# Minibinder swaps against a GNAT family N-acetyltransferase from Rheinheimera baltica

Target sequence: MAIRIAPLVASDKTLFIALCTNQTIMQYVYTPLTVTQAAKLFAERLVPWHHKSSGWLSYTLVETVTEKKVGTIGLKIIDHQAAVAEVGFMLLSDAQGKGYASQALGLLCKQAFSVLKLHKLVAVCAAENSASVALLQKQGFQLEERLKNNTEINGVFVDDLRYGLVNNTVGNGYFLENN

Starting binder: MEELKELLDKFKEKFPELKDFDPDKLFEELEEGGYPYLLLLSEDDNGKKFDIFIDAKEKKIYYWR

Predicted starting complex, target first:
Amino acid sequence: MAIRIAPLVASDKTLFIALCTNQTIMQYVYTPLTVTQAAKLFAERLVPWHHKSSGWLSYTLVETVTEKKVGTIGLKIIDHQAAVAEVGFMLLSDAQGKGYASQALGLLCKQAFSVLKLHKLVAVCAAENSASVALLQKQGFQLEERLKNNTEINGVFVDDLRYGLVNNTVGNGYFLENN
Amino acid sequence: MEELKELLDKFKEKFPELKDFDPDKLFEELEEGGYPYLLLLSEDDNGKKFDIFIDAKEKKIYYWR
Repeated sequence: MAIRIAPLVASDKTLFIALCTNQTIMQYVYTPLTVTQAAKLFAERLVPWHHKSSGWLSYTLVETVTEKKVGTIGLKIIDHQAAVAEVGFMLLSDAQGKGYASQALGLLCKQAFSVLKLHKLVAVCAAENSASVALLQKQGFQLEERLKNNTEINGVFVDDLRYGLVNNTVGNGYFLENN
Repeated sequence: MEELKELLDKFKEKFPELKDFDPDKLFEELEEGGYPYLLLLSEDDNGKKFDIFIDAKEKKIYYWR
């Protein structure tokens, strides 16, 4: 089933809160947020993004046939001089296992490397998040570091894995501009 | 938005496999989002993938086949 990613908009608030407050979805990300915390985070994600922004460039994942919104994906530039960004995504439980995260991450990588001209993407996930580990490896991310006791989830510190993907895209995209 | 619509029409003409592509959803998302960038995954009627990205600020369409 095909997917697209679309800009995060105000009407996506219910989806975003549902993702951030869900124990099963968040079990490998961070301690589930309260509704108030998720709403505050959502408001931050709606701030218009530009290439000098320090916040997240955020999208929703949309099933093309049903128009159902099934998750979020985005990037945040963490080093403007080195042109390095962190990527992150969350899917609703019933949308997992359908290749949606892989398709969305592929699209995001194309934007990051060909349009934004970023040098490198990094992704951090809990070491036990085998689904994310497999996804990152499939997309060509390489393991760079294991971060011991890096994230506290539900009162327990867990190890994280940091993955990196360096831009080696040369002339892969084409463009048409209005003359 | 008139310039962007014209650019999308030129893009569809360049690629016959996109003649049934409906840009109205793109314009709705662009109007709602306010971002200078838009990411899309597109398919023709045969399920063939044709990834596009529209930069509304710079009036550029990037594509990958």

All structures here were computed, and every effect on binding is a prediction drawn from them, not a measurement.

## The helices and the first strand

Trial 1, L7H/L41F/K49H/K60R, weakened the modelled interaction and yielded no reliable pose. In the starting design, Leu7 of the first helix lay against target Leu176 and Glu177, and Leu41 of the first strand against target Ile3, Gln103 and Leu107. Both lysines were peripheral, so disturbed leucine packing seemed the likelier cause. The start remained the reference, the design to beat.

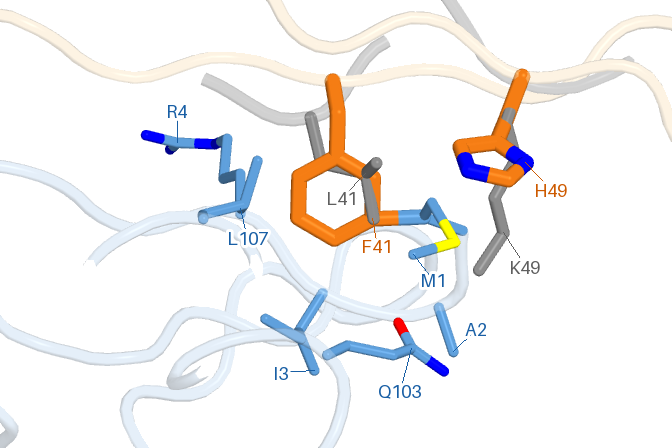
L41F and K49H near target Ile3, Gln103 and Leu107, with old side chains gray, new ones orange and target residues blue. Dashes in these pictures mark polar contacts in a single prediction; a bond that most other predictions lack is treated as absent in the text.

In trial 2, D20N/E29D made the modelled interaction stronger. Loop residue 20, previously without a steady partner, now met target Thr64. In the second helix, the shorter Asp29 kept the salt bridge to target Arg4 and added contact with Ala6, while binder Glu32 gained a hydrogen bond to target Ser11. Either swap could have helped, and both entered the reference.

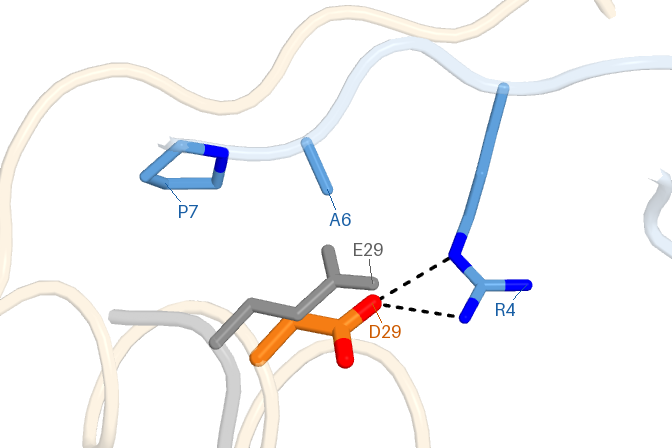
E29D beside target Arg4, Ala6 and Pro7.

Trial 3, E3L/L38F/L39D/L40H, was predicted to be severely damaging, and the complex could not be modelled confidently. The three leucines had lined the first strand, with Leu39 pairing its backbone with target Ile5 and resting against Ile5, Tyr59 and Gln111. Placing a charge in that largely nonpolar site was probably costly, though the other swaps may have contributed.

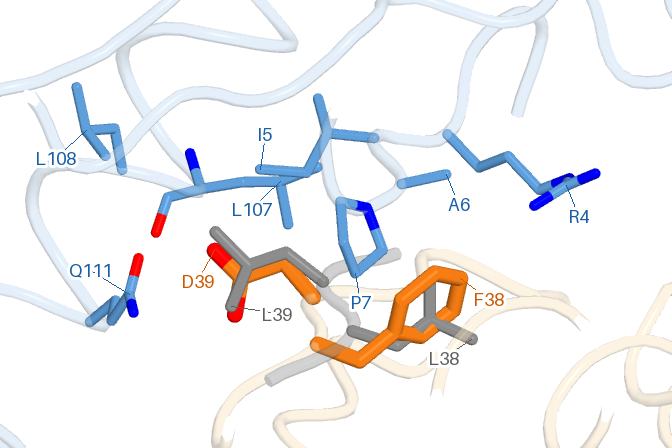
L39D and L38F near target Arg4, Ile5, Ala6 and Pro7.

## The first helix and the target's C-terminal stretch

With E6T/L7N/N20S, trial 4 was far less likely to bind, by the model. No dependable pose emerged. Binder Glu6 had only grazed the target, whereas Leu7 had covered target Leu176, Glu177 and Asn178, and Asn20 had touched Thr64. A small polar amide would plausibly cover that stretch poorly.

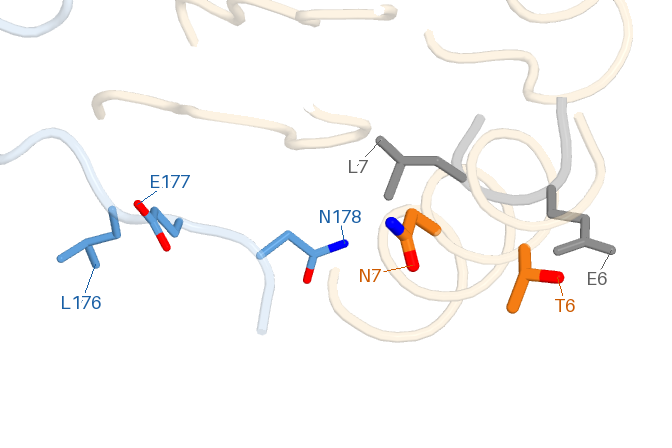
L7N and E6T beside target Leu176, Glu177 and Asn178.

Trial 5 tried L7Y/K10R, and the modelled interaction became much weaker. Tyr7 still touched target Leu176 and hydrogen-bonded to its backbone, but no longer reached Glu177 or Asn178. Arg10 merely brushed the Leu176 that Lys10 had leaned on, and binder Glu3 lost its backbone hydrogen bond to target Asn178. The helix appeared to sit less snugly.

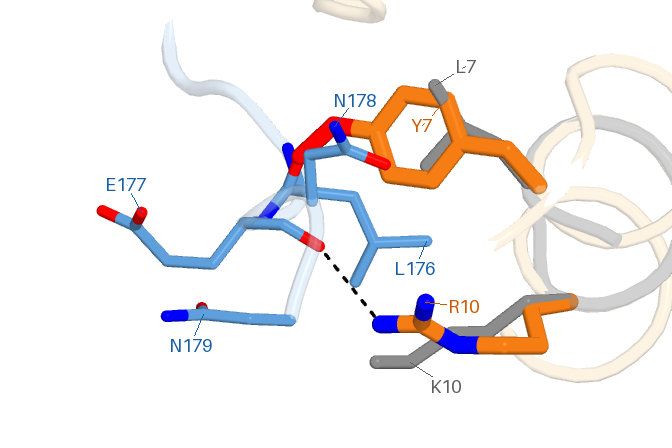
L7Y and K10R along target Leu176 to Asn179.

E6L/K10H/L40I/K60Y, in trial 6, was predicted to be damaging. Leu6 and His10 both touched target Leu176, and Ile40 stayed against Arg4, but Tyr60 in the third strand kept only Phe175 of the lysine's partners, losing Glu177. The pose shifted, bringing the first helix onto target Tyr174 while binder Leu7 left Glu177 and Asn178. The new packing apparently did not repay that loss.

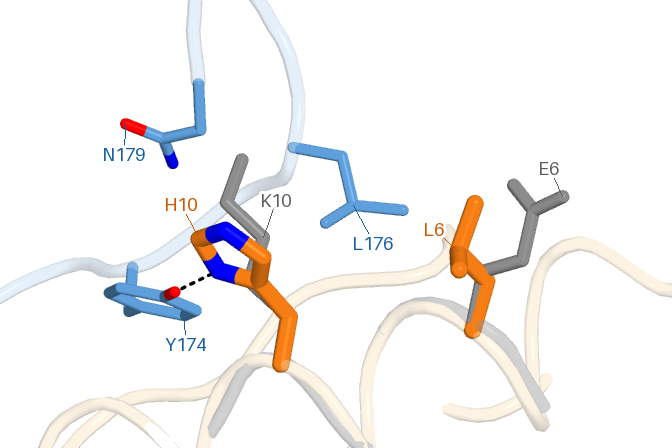
K10H and E6L near target Tyr174, Leu176 and Asn179, with the old binder laid onto the new pose.

## The strands and their neighbours

Trial 7, K10L/N20T/Y37L, left the design less likely to bind, by the model. Leu10 and Thr20 only skimmed target Leu176 and Thr64, respectively. At the start of the first strand, Leu37 kept target Tyr59 but traded Trp49 for Pro7, perhaps a poor exchange for an aromatic ring among aromatic neighbours. Binder Glu32 also lost its hold on target Val9 and Ser11.

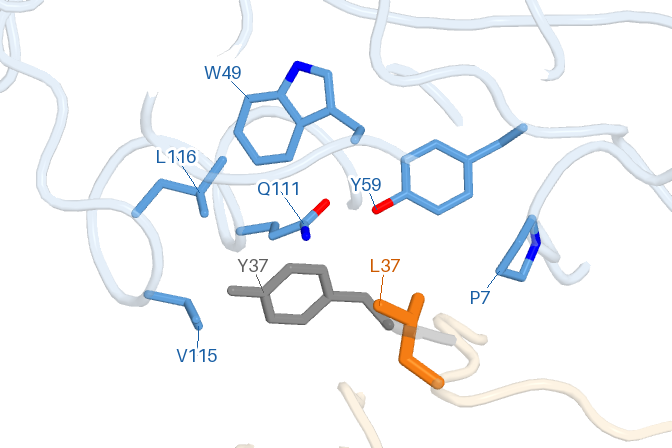
Y37L among target Pro7, Trp49 and Tyr59.

For trial 8, D29V/L38A/D51E/F53S, the modelled interaction weakened sharply, with no trustworthy pose. Valine could not replace Asp29's salt bridge to target Arg4, and alanine offered less surface than Leu38 had to Ala6 and Pro7. In the second strand, Glu51 lengthened the acid that had paired with target Lys110, and Ser53 removed a ring from Gln111. These effects could not be separated.

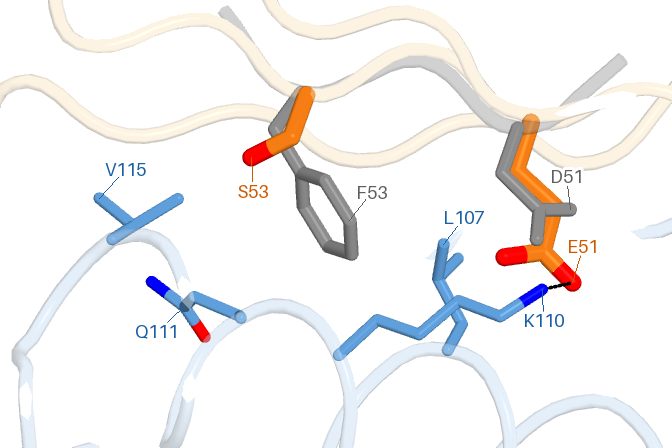
D51E and F53S facing target Leu107, Lys110, Gln111 and Val115.

Trial 9 combined D29E/Y37F and was predicted to be damaging. The restored Glu29 still paired with target Arg4 but came close to Glu67, suggesting that the longer acid invited repulsion. Phe37 kept target Tyr59 and exchanged Trp49 for Leu57. Farther away, binder Leu7 and Lys10 slipped off target Leu176.

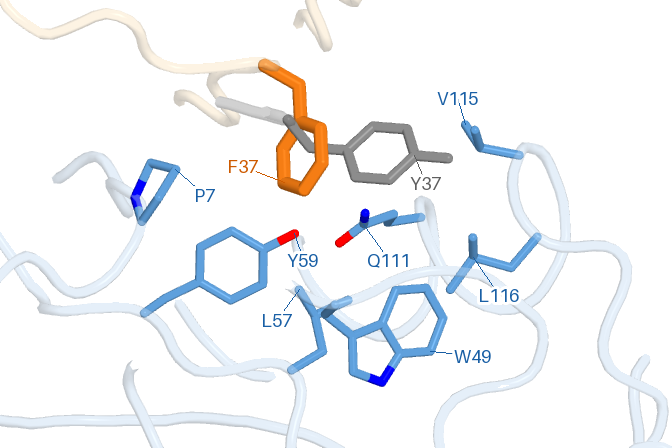
Y37F near target Trp49, Leu57 and Tyr59.

The modelled interaction also got weaker with Y37F/L39I in trial 10. Phe37 retained target Trp49 and Tyr59, and Ile39 kept the leucine's contacts while adding Leu107. Only binder Lys25's contact with target Arg4 was lost, so the contacts did little to explain the result.

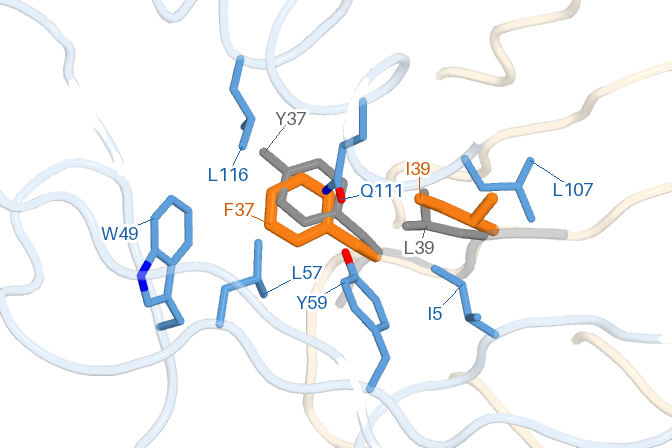
L39I and Y37F near target Ile5, Trp49, Tyr59 and Leu107.

Trial 11, G33I/Y37L/L39Y, was much less likely to bind, by the model, and found no convincing pose. Binder Gly33 had sat in a loop at the fringe of target Pro7 and Val9, where branched isoleucine might strain the backbone. Leu37 removed the ring beside target Trp49, and Tyr39 may have been too bulky between Ile5, Tyr59 and Gln111.

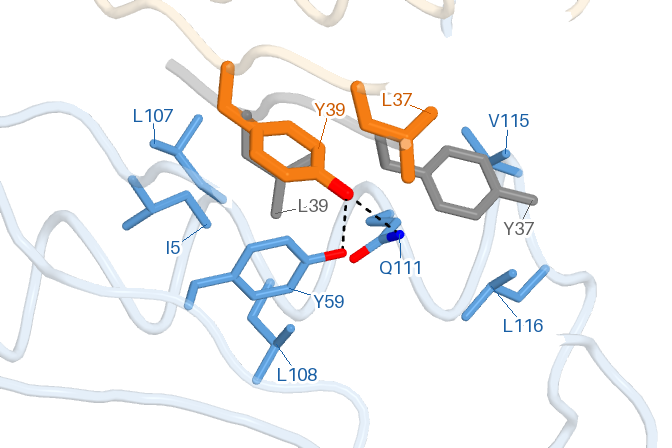
L39Y and Y37L near target Ile5, Tyr59 and Gln111.

In trial 12, F11Q/F53H/K60Q/Y63E was predicted to be highly damaging, leaving the pose uncertain. Binder Phe11 had rested on target Leu176, Phe53 on Gln111, and Lys60 on Phe175 and Glu177. Tyr63 had paired its backbone with target Tyr174 and lain against Tyr174 and Phe175. Polar replacements at 11 and 63 probably stripped cover from these hydrophobic target side chains.

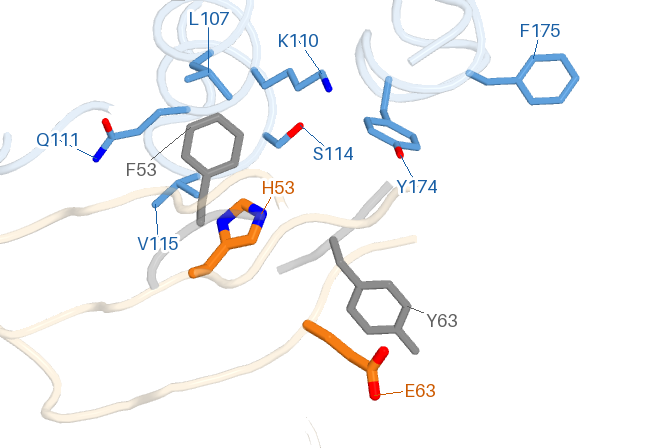
F53H and Y63E near target Gln111, Val115, Tyr174 and Phe175.

Trial 13 introduced E6N/L39M/L41V/K59E, which strengthened the modelled interaction. Met39 preserved the backbone pairing with target Ile5 and the leucine's other contacts, and also reached Leu107 and Leu108. Its flexible, unbranched chain may have suited that site. The smaller Val41 kept target Leu107 but let go of Gln103, while Asn6 and Glu59 stayed marginal. No swap was isolated, and all four joined the reference.

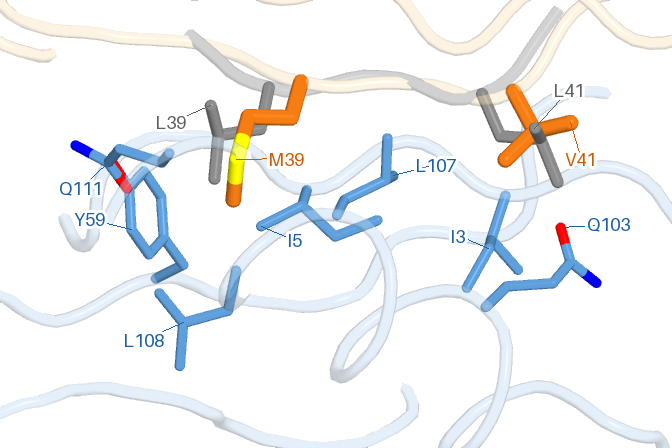
L39M and L41V among target Ile5, Tyr59, Gln103, Leu107 and Leu108.

## Both flanks of the sheet

L4I/K10R/F53A, in trial 14, was predicted to be advantageous. Ile4, like the leucine, had no steady target partner. Arg10 gave up target Leu176, kept the hydrogen bond to Glu177's backbone and added one to Asn178. Ala53 lost target Gln111 and only grazed Val115, while binder Tyr35 settled against target Pro7, Trp49 and Leu57. All three swaps were carried forward. K10R had also appeared in trial 5, so its value may depend on its neighbours.

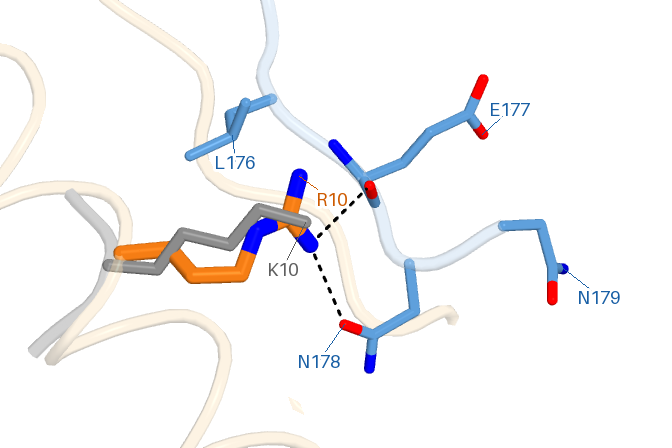
K10R beside target Leu176, Glu177 and Asn178.

Trial 15, D29Y/E32R/V41I/I52T, greatly weakened the modelled interaction, and no credible pose remained. Tyr29 removed the acid that had paired with target Arg4, and Arg32 reversed a charge beside Val9. Binder Val41 had by now paired its backbone with target Ile3 and touched Gln103 and Leu107, whereas Ile52 was peripheral. The lost salt bridge was a plausible contributor.

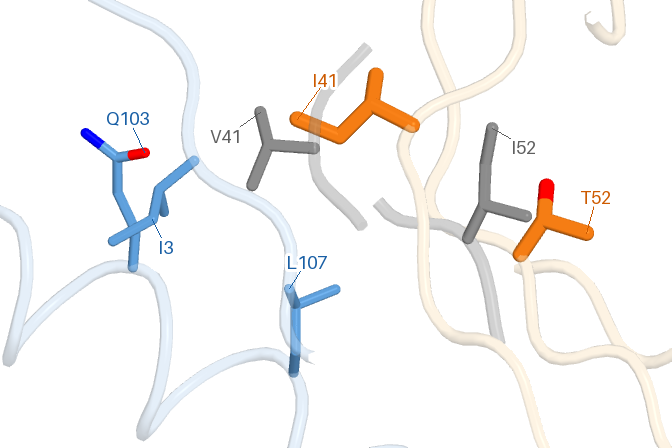
V41I and I52T near target Ile3, Gln103 and Leu107.

With L7F/M39I/V41Y, trial 16 was far less likely to bind, by the model, and gave no secure pose. Aromatic rings replaced binder Leu7, which had lain on target Leu176 and Glu177, and Val41, which had faced Gln103 and Leu107. Ile39 put a shorter, branched chain where methionine had reached target Leu108. Crowding was possible but unconfirmed.

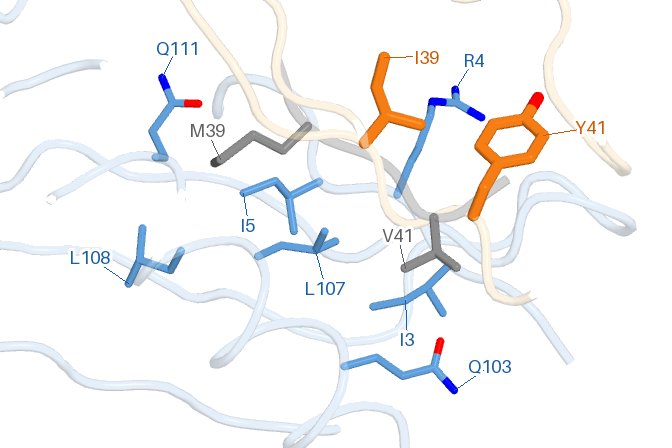
M39I and V41Y near target Ile3, Ile5, Leu107 and Leu108.

## What the predictions favor

The best design came from trial 14 and carried L4I/E6N/K10R/D20N/E29D/L39M/L41V/F53A/K59E. It had a confidently modelled interface and was predicted to bind far better than the start.

Final binder: MEEIKNLLDRFKEKFPELKNFDPDKLFEDLEEGGYPYLMLVSEDDNGKKFDIAIDAKEEKIYYWR

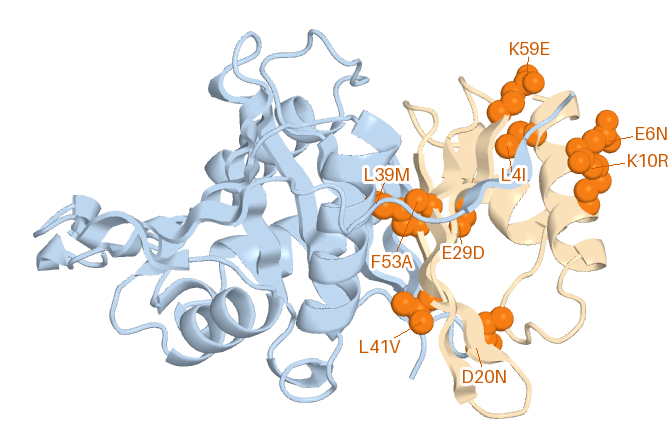
The final complex, with the target pale blue, the binder pale orange and side chains that differ from the start as orange spheres.

The predictions favored backbone pairing at both edges of the binder's sheet: residues 39 and 41 with target Ile5 and Ile3, and residues 61 and 63 with target Leu176 and Tyr174. The preferred side chains were flexible, nonpolar methionine at 39, compact valine at 41, and tyrosine at 37 against target Trp49 and Tyr59. Binder Leu7 and Phe11 covered target Leu176, and Tyr63 covered Phe175. Around these, short acids at 29 and 51 paired with target Arg4 and Lys110, and Arg10 donated hydrogen bonds near the target's C terminus. Position 53 did not require a ring.

Designs were predicted to fare worse whenever they replaced Leu7 or Tyr37, put a charge or ring at 39, put a ring at 41, or removed the acid at 29. Because swaps always came in groups, these cautions remain inferences.